# Substitutions in a minibinder against a bacterial NAD-dependent epimerase/dehydratase

Target sequence: MHVLVVGATGGSGRAAVAELTARGHTVTALSRHASALTGPGVRGVGGDATDPAVVDALVAGQDAVVVTLGISETPVRVRLRGPVGTPADVRSRGTRVVVDAMRRHGVRRLVVQTSYGVGSTRSLLPFTTRLVFALLLAPQIADTERQATLVHTSGLDWVEVQPVNLVDTDLPGAAFTSTTGEQRGLTVSRTQVGQVLADAVETDAHVGRTVSVSHDTAVRAAA

Starting binder sequence: HITPREVRREIFRIRREGVRKAPLRRLAARAWRSARRSRGRERRQLAAYAMAIEMPVNNGFVAN

Backbone model:
């Protein structure tokens, strides 16, 4: 398949690119920092994921789009000019641009990484995590909730992937996935999430679903 | 050694001064070290704060 990954240099984006290419897909990787992603099976494109012209040109001819946007994709002028706590809107703006381009080009498969604790899983967060999110991240969470709404109302064949705490440590085995917000491990590796993102590109199993992703442990960590 | 109350105080300080990766990483590391030296409810509370503070950094919500 031909797959566009938007926000590709975030750790989950890199893992998605690596997994998709390992499975024999042709990947176009869009990020402000994409030059490190060019190689066999991967075309890295540096650019602004909120620029409609950039995204429209890259969506044309794709079979699927994966969105893994984070704050690092926010234009520098927005980060430098805003007061502390000003809403970063790169997640919702980039996703709106992607959805619009996909509709124009007849591309239907949309896979979006958000985060555990946004939308339907918000009430499942431990109190301590809810407190930290409220005090430190309210604008970013609001942006991610707007992103999720755009995905859910897009009319596309979408999958929303909600990883718990991402780590770079290699964790063995496939991740635990749930459509009801259940988690087993407190963490999940970026490699494990990359596998879930690639599965969501290739299969219909979770189309129209929000999927929480955690490491599958024999014993749950105490909270 | 840091207590859960002191972790909360540091969270408010970071909020006032600007949410950045390095102060959050340092606070999480302090909370983890104190959790390992603590028992019972205090250990669980410190570990919960450490995990909660790390998540924004790891999941792409916090700028440098």
């Amino acid at each position: 398949m031909h797959v566009l990954v938007v926000g590709a240099t975030g750790g989950s984006g890199r893992a998605a690119v690596a997994e998709l290419t390992a499975r024999g897909h042709t990947v176009t990787a869009l990020s402000r920092h994409a030059s490190a992603l060019t190689g066999p099976g991967v075309r890295g494109v540096g650019g602004d994921a909120t620029d409609p012209a950039v995204v429209d040109a890259l969506v044309a001819g794709q079979d699927a789009v994966v969105v893994t946007l984070g704050i690092s994709e926010t234009p520098v002028r927005v980060r430098l000019r805003g007061p502390v706590g000003t809403p970063a809107d790169v997640r919702s703006r980039g996703t709106r641009v992607v959805v619009d381009a996909m509709r124009r080009h007849g591309v239907r498969r949309l896979v979006v990484q958000t985060s555990y604790g946004v939308g339907s899983t918000r009430s499942l967060l431990p109190f301590t995590t809810r407190l930290v999110f409220a005090l430190l991240l309210a604008p970013q969470i609001a942006d991610t909730e707007r992103q999720a709404t755009l995905v859910h109302t897009s009319g596309l064949d979408w999958v929303e992937v909600q990883p718990v705490n991402l780590v770079d440590t290699d964790l063995p085995g496939a991740a635990f996935t749930s459509t009801t917000g259940e988690q087993r491990g407190l963490t999940v590796s970026r490699t494990q999430v990359g596998q879930v993102l690639a599965d969501a590109v290739e299969t219909d199993a979770h189309v129209g679903r929000t999927v929480s992703v955690s490491h599958d442990t024999a014993v749950r960590a105490a909270a | 050694h840091i207590t859960p109350r002191e972790v909360r105080r540091e969270i408010f300080r970071i909020r006032r001064e600007g949410v950045r990766k390095a102060p959050l990483r340092r606070l999480a590391a302090r909370a983890w070290r104190s959790a390992r030296r603590s028992r019972g409810r205090e250990r669980r509370q410190l570990a919960a704060y450490a995990m909660a503070i790390e998540m924004p950094v790891n999941n792409g919500f916090v700028a440098n």

All structures and effects on binding described here were computed from predicted models of the interface, not measured.

## Step 1: I11R and M51F

With I11R in binder helix 1 and M51F in helix 3, the design ranked far worse than the starting sequence, which remained the reference. I11 had rested against the target's L135 and L136, while M51 touched target L186 and hydrogen-bonded through its backbone to N165. The variant could not be placed reliably on the target. A charge facing two leucines is a plausible cause, although the rigid ring at 51 may have contributed.

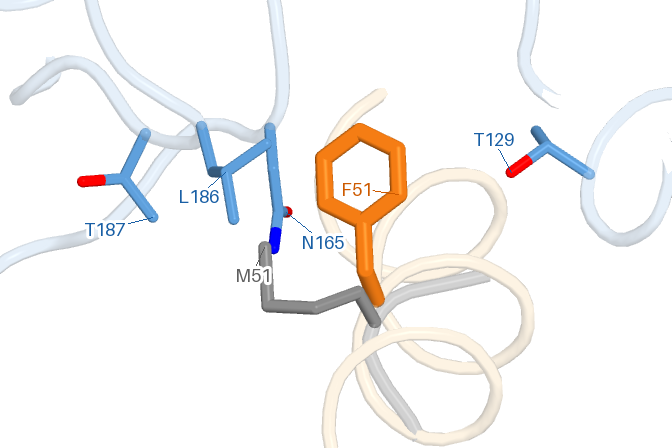
M51F near target T129, N165, L186 and T187, with the old side chain gray, the new one orange and target residues blue. In every panel, a dashed line is a polar contact in that particular model; the discussion ignores those that don't recur across predictions.

## Step 2: Y49R and F61Y

Y49R in helix 3 and F61Y in the C-terminal loop were predicted to be strongly deleterious. Binder Y49 had leaned on target T128, which the arginine only grazed. F61 had occupied a pocket formed by target R91, S115, L137, Q140 and I141. The binder now adopted a different pose, with Y61 against target Y116, F133, V164 and N165, where binder M55 had been. The original pocket may have had no room or partner for the added hydroxyl.

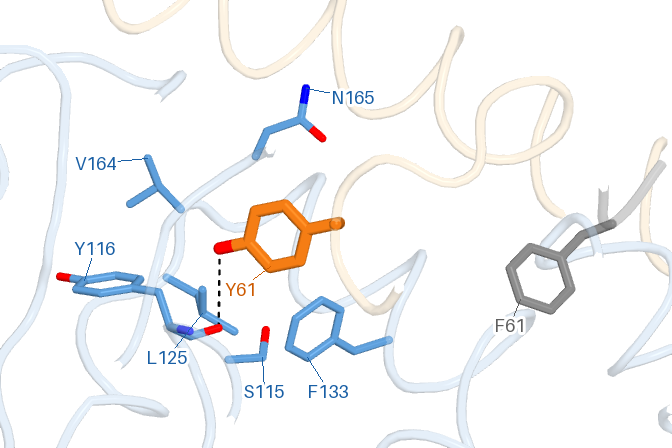
F61Y, with the old binder laid onto the new pose, among target S115, Y116, F133, V164 and N165.

## Step 3: M51H and M55F

The helix 3 pair M51H and M55F ranked better and became the reference. H51 kept the contact with target L186 and hydrogen-bonded to N165 through its side chain, where methionine had used its backbone. F55 stayed against target F133, V164 and N165, though it lost Y116, and binder P56 slipped off F133. A polar partner for the asparagine and a ring beside F133 both make chemical sense, but their contributions could not be separated.

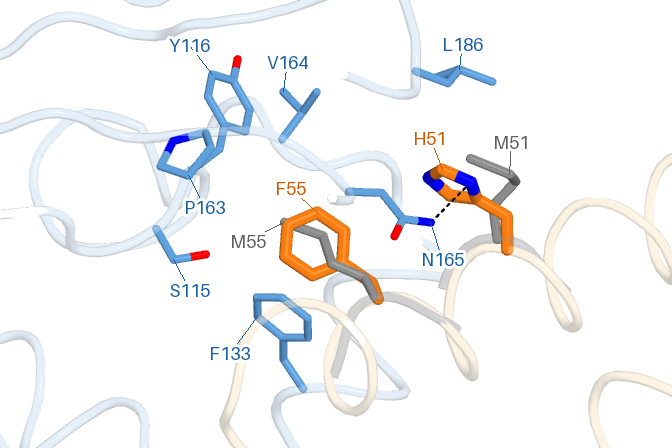
M51H and M55F beside target Y116, F133, V164, N165 and L186.

## Step 4: V19T and A48M

Combining V19T, in the loop after helix 1, with A48M in helix 3 was expected to reduce affinity. T19 still touched target L136, and M48 reached beyond target T128 to P126. Binder L24 also gained L136, while G60 lost a backbone hydrogen bond to target R91. The added contacts did not pay off, perhaps because threonine put a hydroxyl against a leucine.

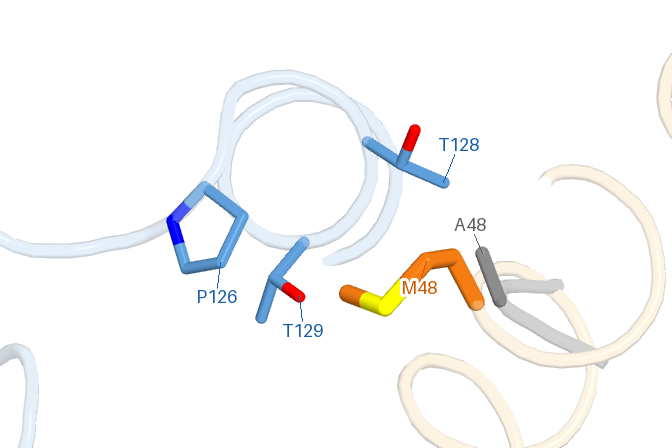
A48M next to target P126, T128 and T129.

## Step 5: F55M and F61L

The variant carrying F55M and F61L ranked worse than the reference. M55 regained target Y116, but the smaller L61 gave up R91, Q140 and I141, touching S115, F133 and L137 instead. Neighboring G60 lost its backbone hydrogen bond with target I71. New hydrogen bonds from binder E54 and N59 did not compensate, suggesting that one or both aromatic rings filled space better than their replacements.

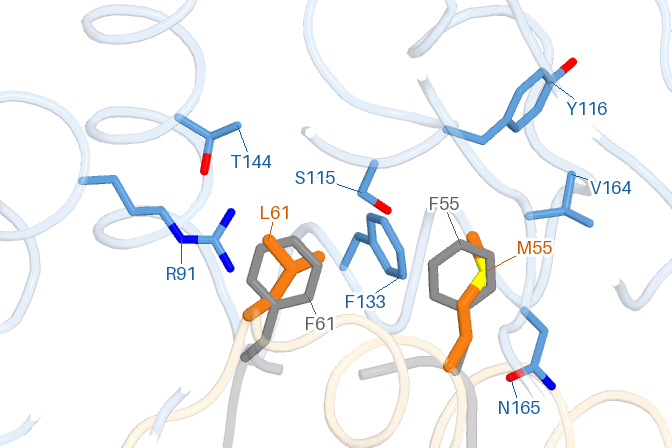
F55M and F61L with target R91, S115, Y116, F133, V164 and N165.

## Step 6: F55A and N58A

Two truncations in helix 3, F55A and N58A, were predicted to diminish binding. A55 retained only target F133, losing V164 and N165. The N58 amide had hydrogen-bonded to target N165 and the backbone of L166. Alanine stayed close to both and kept the backbone bond to R190, but could not replace the amide. Although binder H51 and N59 gained hydrogen bonds, the lost packing and polar anchoring probably mattered more.

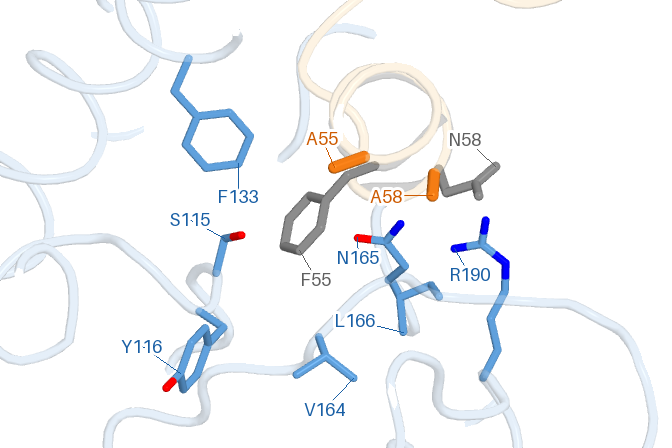
F55A and N58A facing target F133, V164, N165, L166 and R190.

## Step 7: Y49N and F55M

Y49N together with F55M was predicted to be deleterious. The short asparagine scarcely reached target T128, where tyrosine had made proper contact, and binder A48 lost T128 too. M55 again added target Y116 to its neighbors. Elsewhere the changes were mixed, with binder I11 leaving target L135 and R15 gaining L136. Thinner coverage of the target helix bearing T128 could explain the result, as could the missing ring at 55.

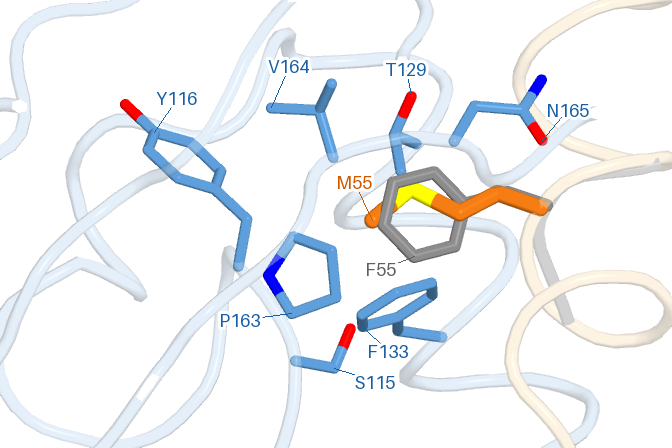
F55M among target Y116, T129, F133, V164 and N165.

## Step 8: R15P and I53Q

Introducing R15P in helix 1 and I53Q in helix 3 gave a design that ranked far worse. Binder R15 had hydrogen-bonded to the backbone of target L135, whereas I53 only brushed target V132. No dependable pose emerged. Proline removes that hydrogen-bond donor and tends to break helices, making it the likelier cause, though glutamine could also have disturbed the binder's own packing.

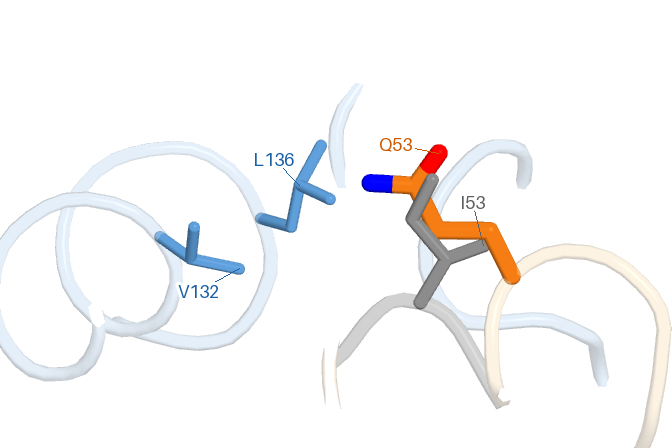
I53Q near target V132 and L136.

## Step 9: R15L and G60I

R15L, paired with G60I in the C-terminal loop, was expected to reduce affinity sharply. The complex was again too uncertain to read new contacts from. Leucine suits a helix but cannot supply R15's hydrogen bond to target L135. G60 had made backbone hydrogen bonds with target I71 and R91, and a stiff, β-branched isoleucine may not have allowed that loop geometry.

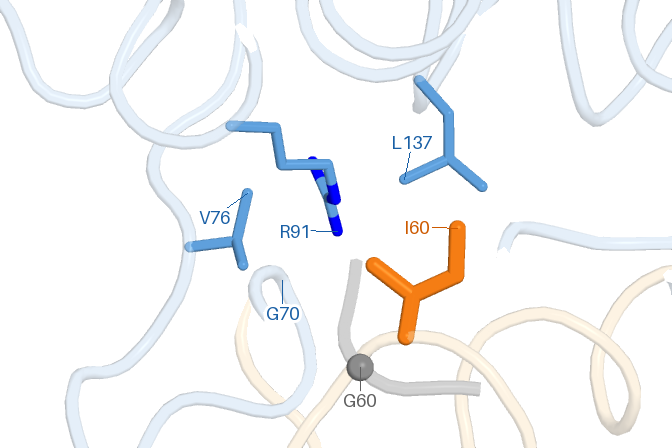
G60I beside target G70, V76, R91 and L137.

## Step 10: F12L and P56F

F12L in helix 1 and P56F in helix 3 were predicted to boost binding, and this design became the reference. L12 preserved the contact with target L135. Where proline had touched only target L137, F56 spread across F133, L136 and A138. Binder I11, R15 and L24 gained target V132, L137 and L136, respectively, while A52 lost T128, G60 its bond with I71, and F61 its contact with R91.

Phenylalanine probably covered this hydrophobic patch more fully, and removing proline may have steadied the helix. Neither substitution was tested alone, however.

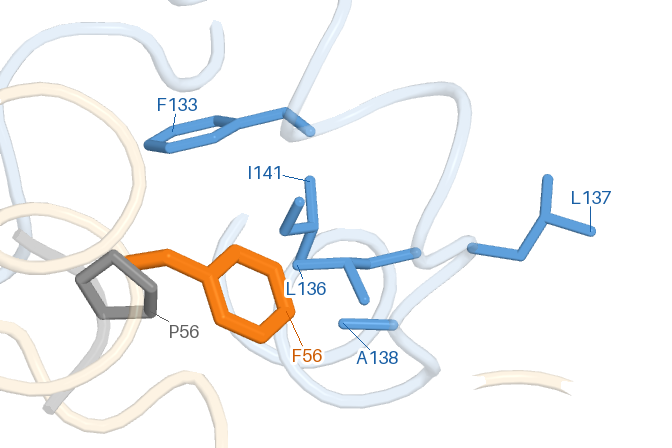
P56F against target F133, L136, L137, A138 and I141.

## Step 11: R8W and F61L

Against the new reference, R8W in helix 1 with F61L ranked far worse. Arginine had hardly met target L131, and tryptophan engaged both L131 and L135. Yet binder I11 lost target V132, L12 lost L135 and Y49 lost L131, as though the bulky indole had displaced them. Meanwhile L61 kept target V118, F133 and I141 but no longer reached S115 or Q140.

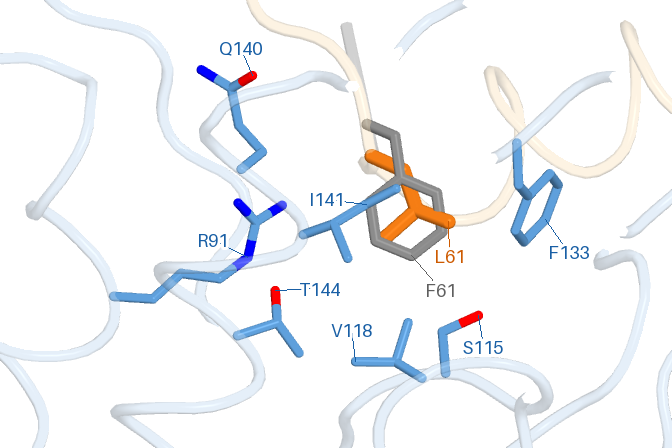
F61L among target S115, V118, F133, Q140 and I141.

## Step 12: F55M and F61L

Repeated on this background, F55M and F61L were again predicted to be deleterious. In the reference, F55 now spanned target Y116, L125, T129, F133, V164 and N165, and methionine gave up L125 and T129. L61 lost target S115 and Q140, as in step 11. The milder decline here suggests that R8W had added a penalty of its own in that step.

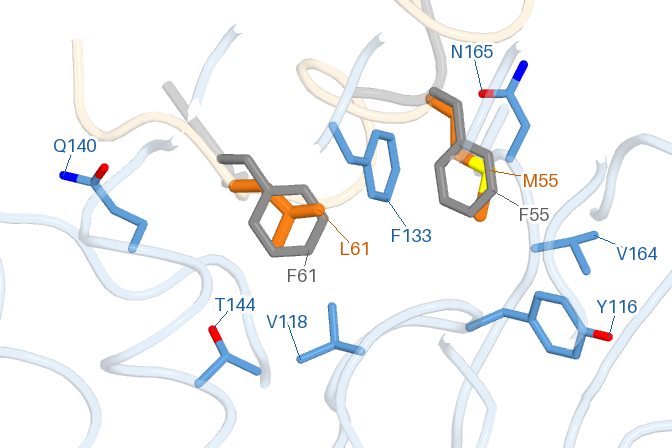
F55M and F61L with target Y116, V118, F133, Q140, V164 and N165.

## Step 13: G60F and F61L

The adjacent loop substitutions G60F and F61L were predicted to be roughly neutral, so the reference was kept. G60 had made only glancing contacts. In a shifted pose, F60 took over F61's pocket of target S115, V118, F133, Q140 and I141, also reaching T144 and bonding through its backbone to R91. L61 touched only Q140. The pocket apparently accepted a phenylalanine from either position, which would explain why F61L was tolerated here.

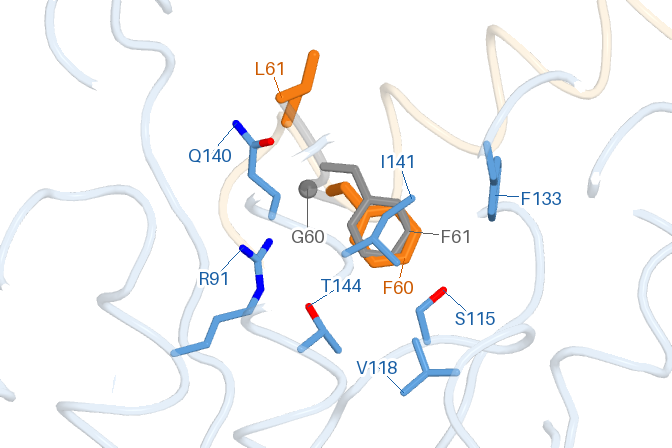
G60F and F61L around target R91, S115, V118, F133, Q140, I141 and T144.

## Step 14: L24K and A48S

L24K in helix 2 and A48S in helix 3 were predicted to diminish binding greatly. K24 still touched target L136 and S48 still touched T128, while binder V19 lost L136. These modest contact changes do not explain so large a drop. Lysine may have brought charge into the hydrophobic cluster around L136, or the pair may have weakened the binder's fold.

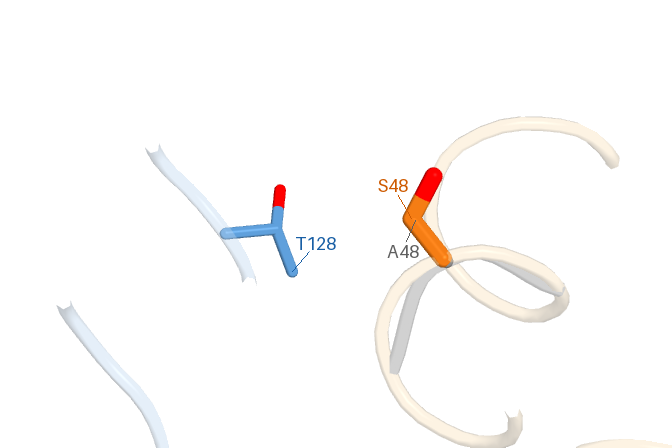
A48S next to target T128.

## Step 15: N58L and N59Y

With N58L and N59Y at the end of helix 3, the design ranked far worse and could not be docked with any certainty. Binder N58 had hydrogen-bonded to target N165 and the L166 backbone, and N59 to S115 and the backbones of P163, V164 and L166. Leucine has no polar group and tyrosine is much larger, so the pair probably dismantled this network.

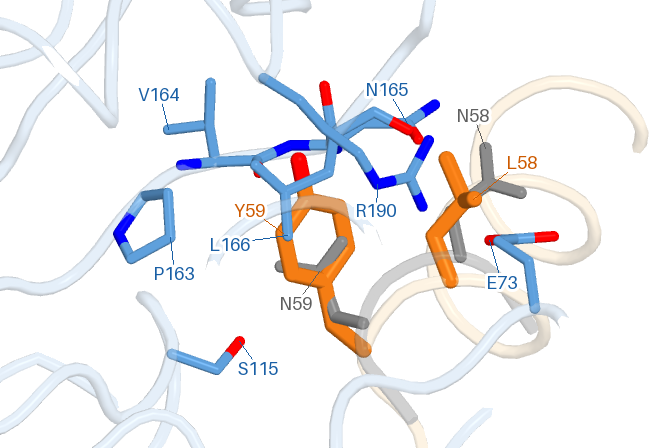
N58L and N59Y, with the variant laid onto the earlier design's pose, near target S115, P163, V164, N165, L166 and R190.

## What the predictions favor for this target

The best design came from step 10 and carried F12L, M51H, M55F and P56F. It ranked far better than the start, with a confidently modelled interface.

Final binder sequence: HITPREVRREILRIRREGVRKAPLRRLAARAWRSARRSRGRERRQLAAYAHAIEFFVNNGFVAN

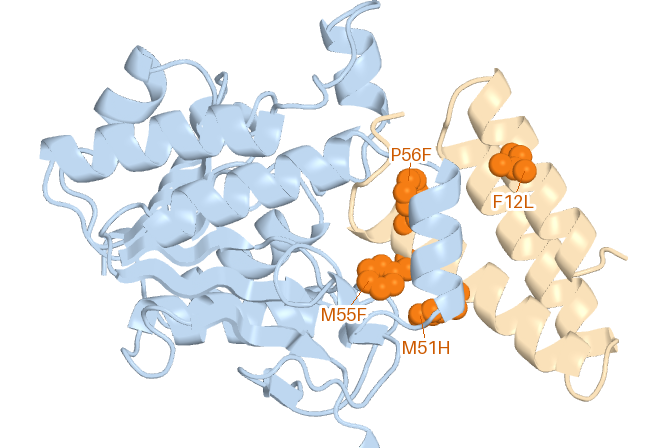
The whole final complex, with the target pale blue, the binder pale orange and side chains that differ from the start as orange spheres.

Because substitutions came in pairs, preferences at single positions remain inferences. The predictions favored phenylalanines at binder positions 55, 56 and 61, surrounding target F133. Position 60 could supply the last of these instead, but smaller replacements at 55 or 61 otherwise accompanied worse rankings.

Along the target helix from T128 to L136, the models favored nonpolar contacts from binder I11, L12, V19, L24, A48 and A52 and the ring of Y49, with R15 hydrogen-bonding to the L135 backbone. The target segment from P163 to L166 was best matched by polar side chains: histidine at 51 and asparagines at 58 and 59.

The predictions argued against charged or polar replacements facing target L135 and L136, tryptophan at binder position 8, isoleucine at 60, tyrosine at 61, and any loss of R15 or the asparagine pair.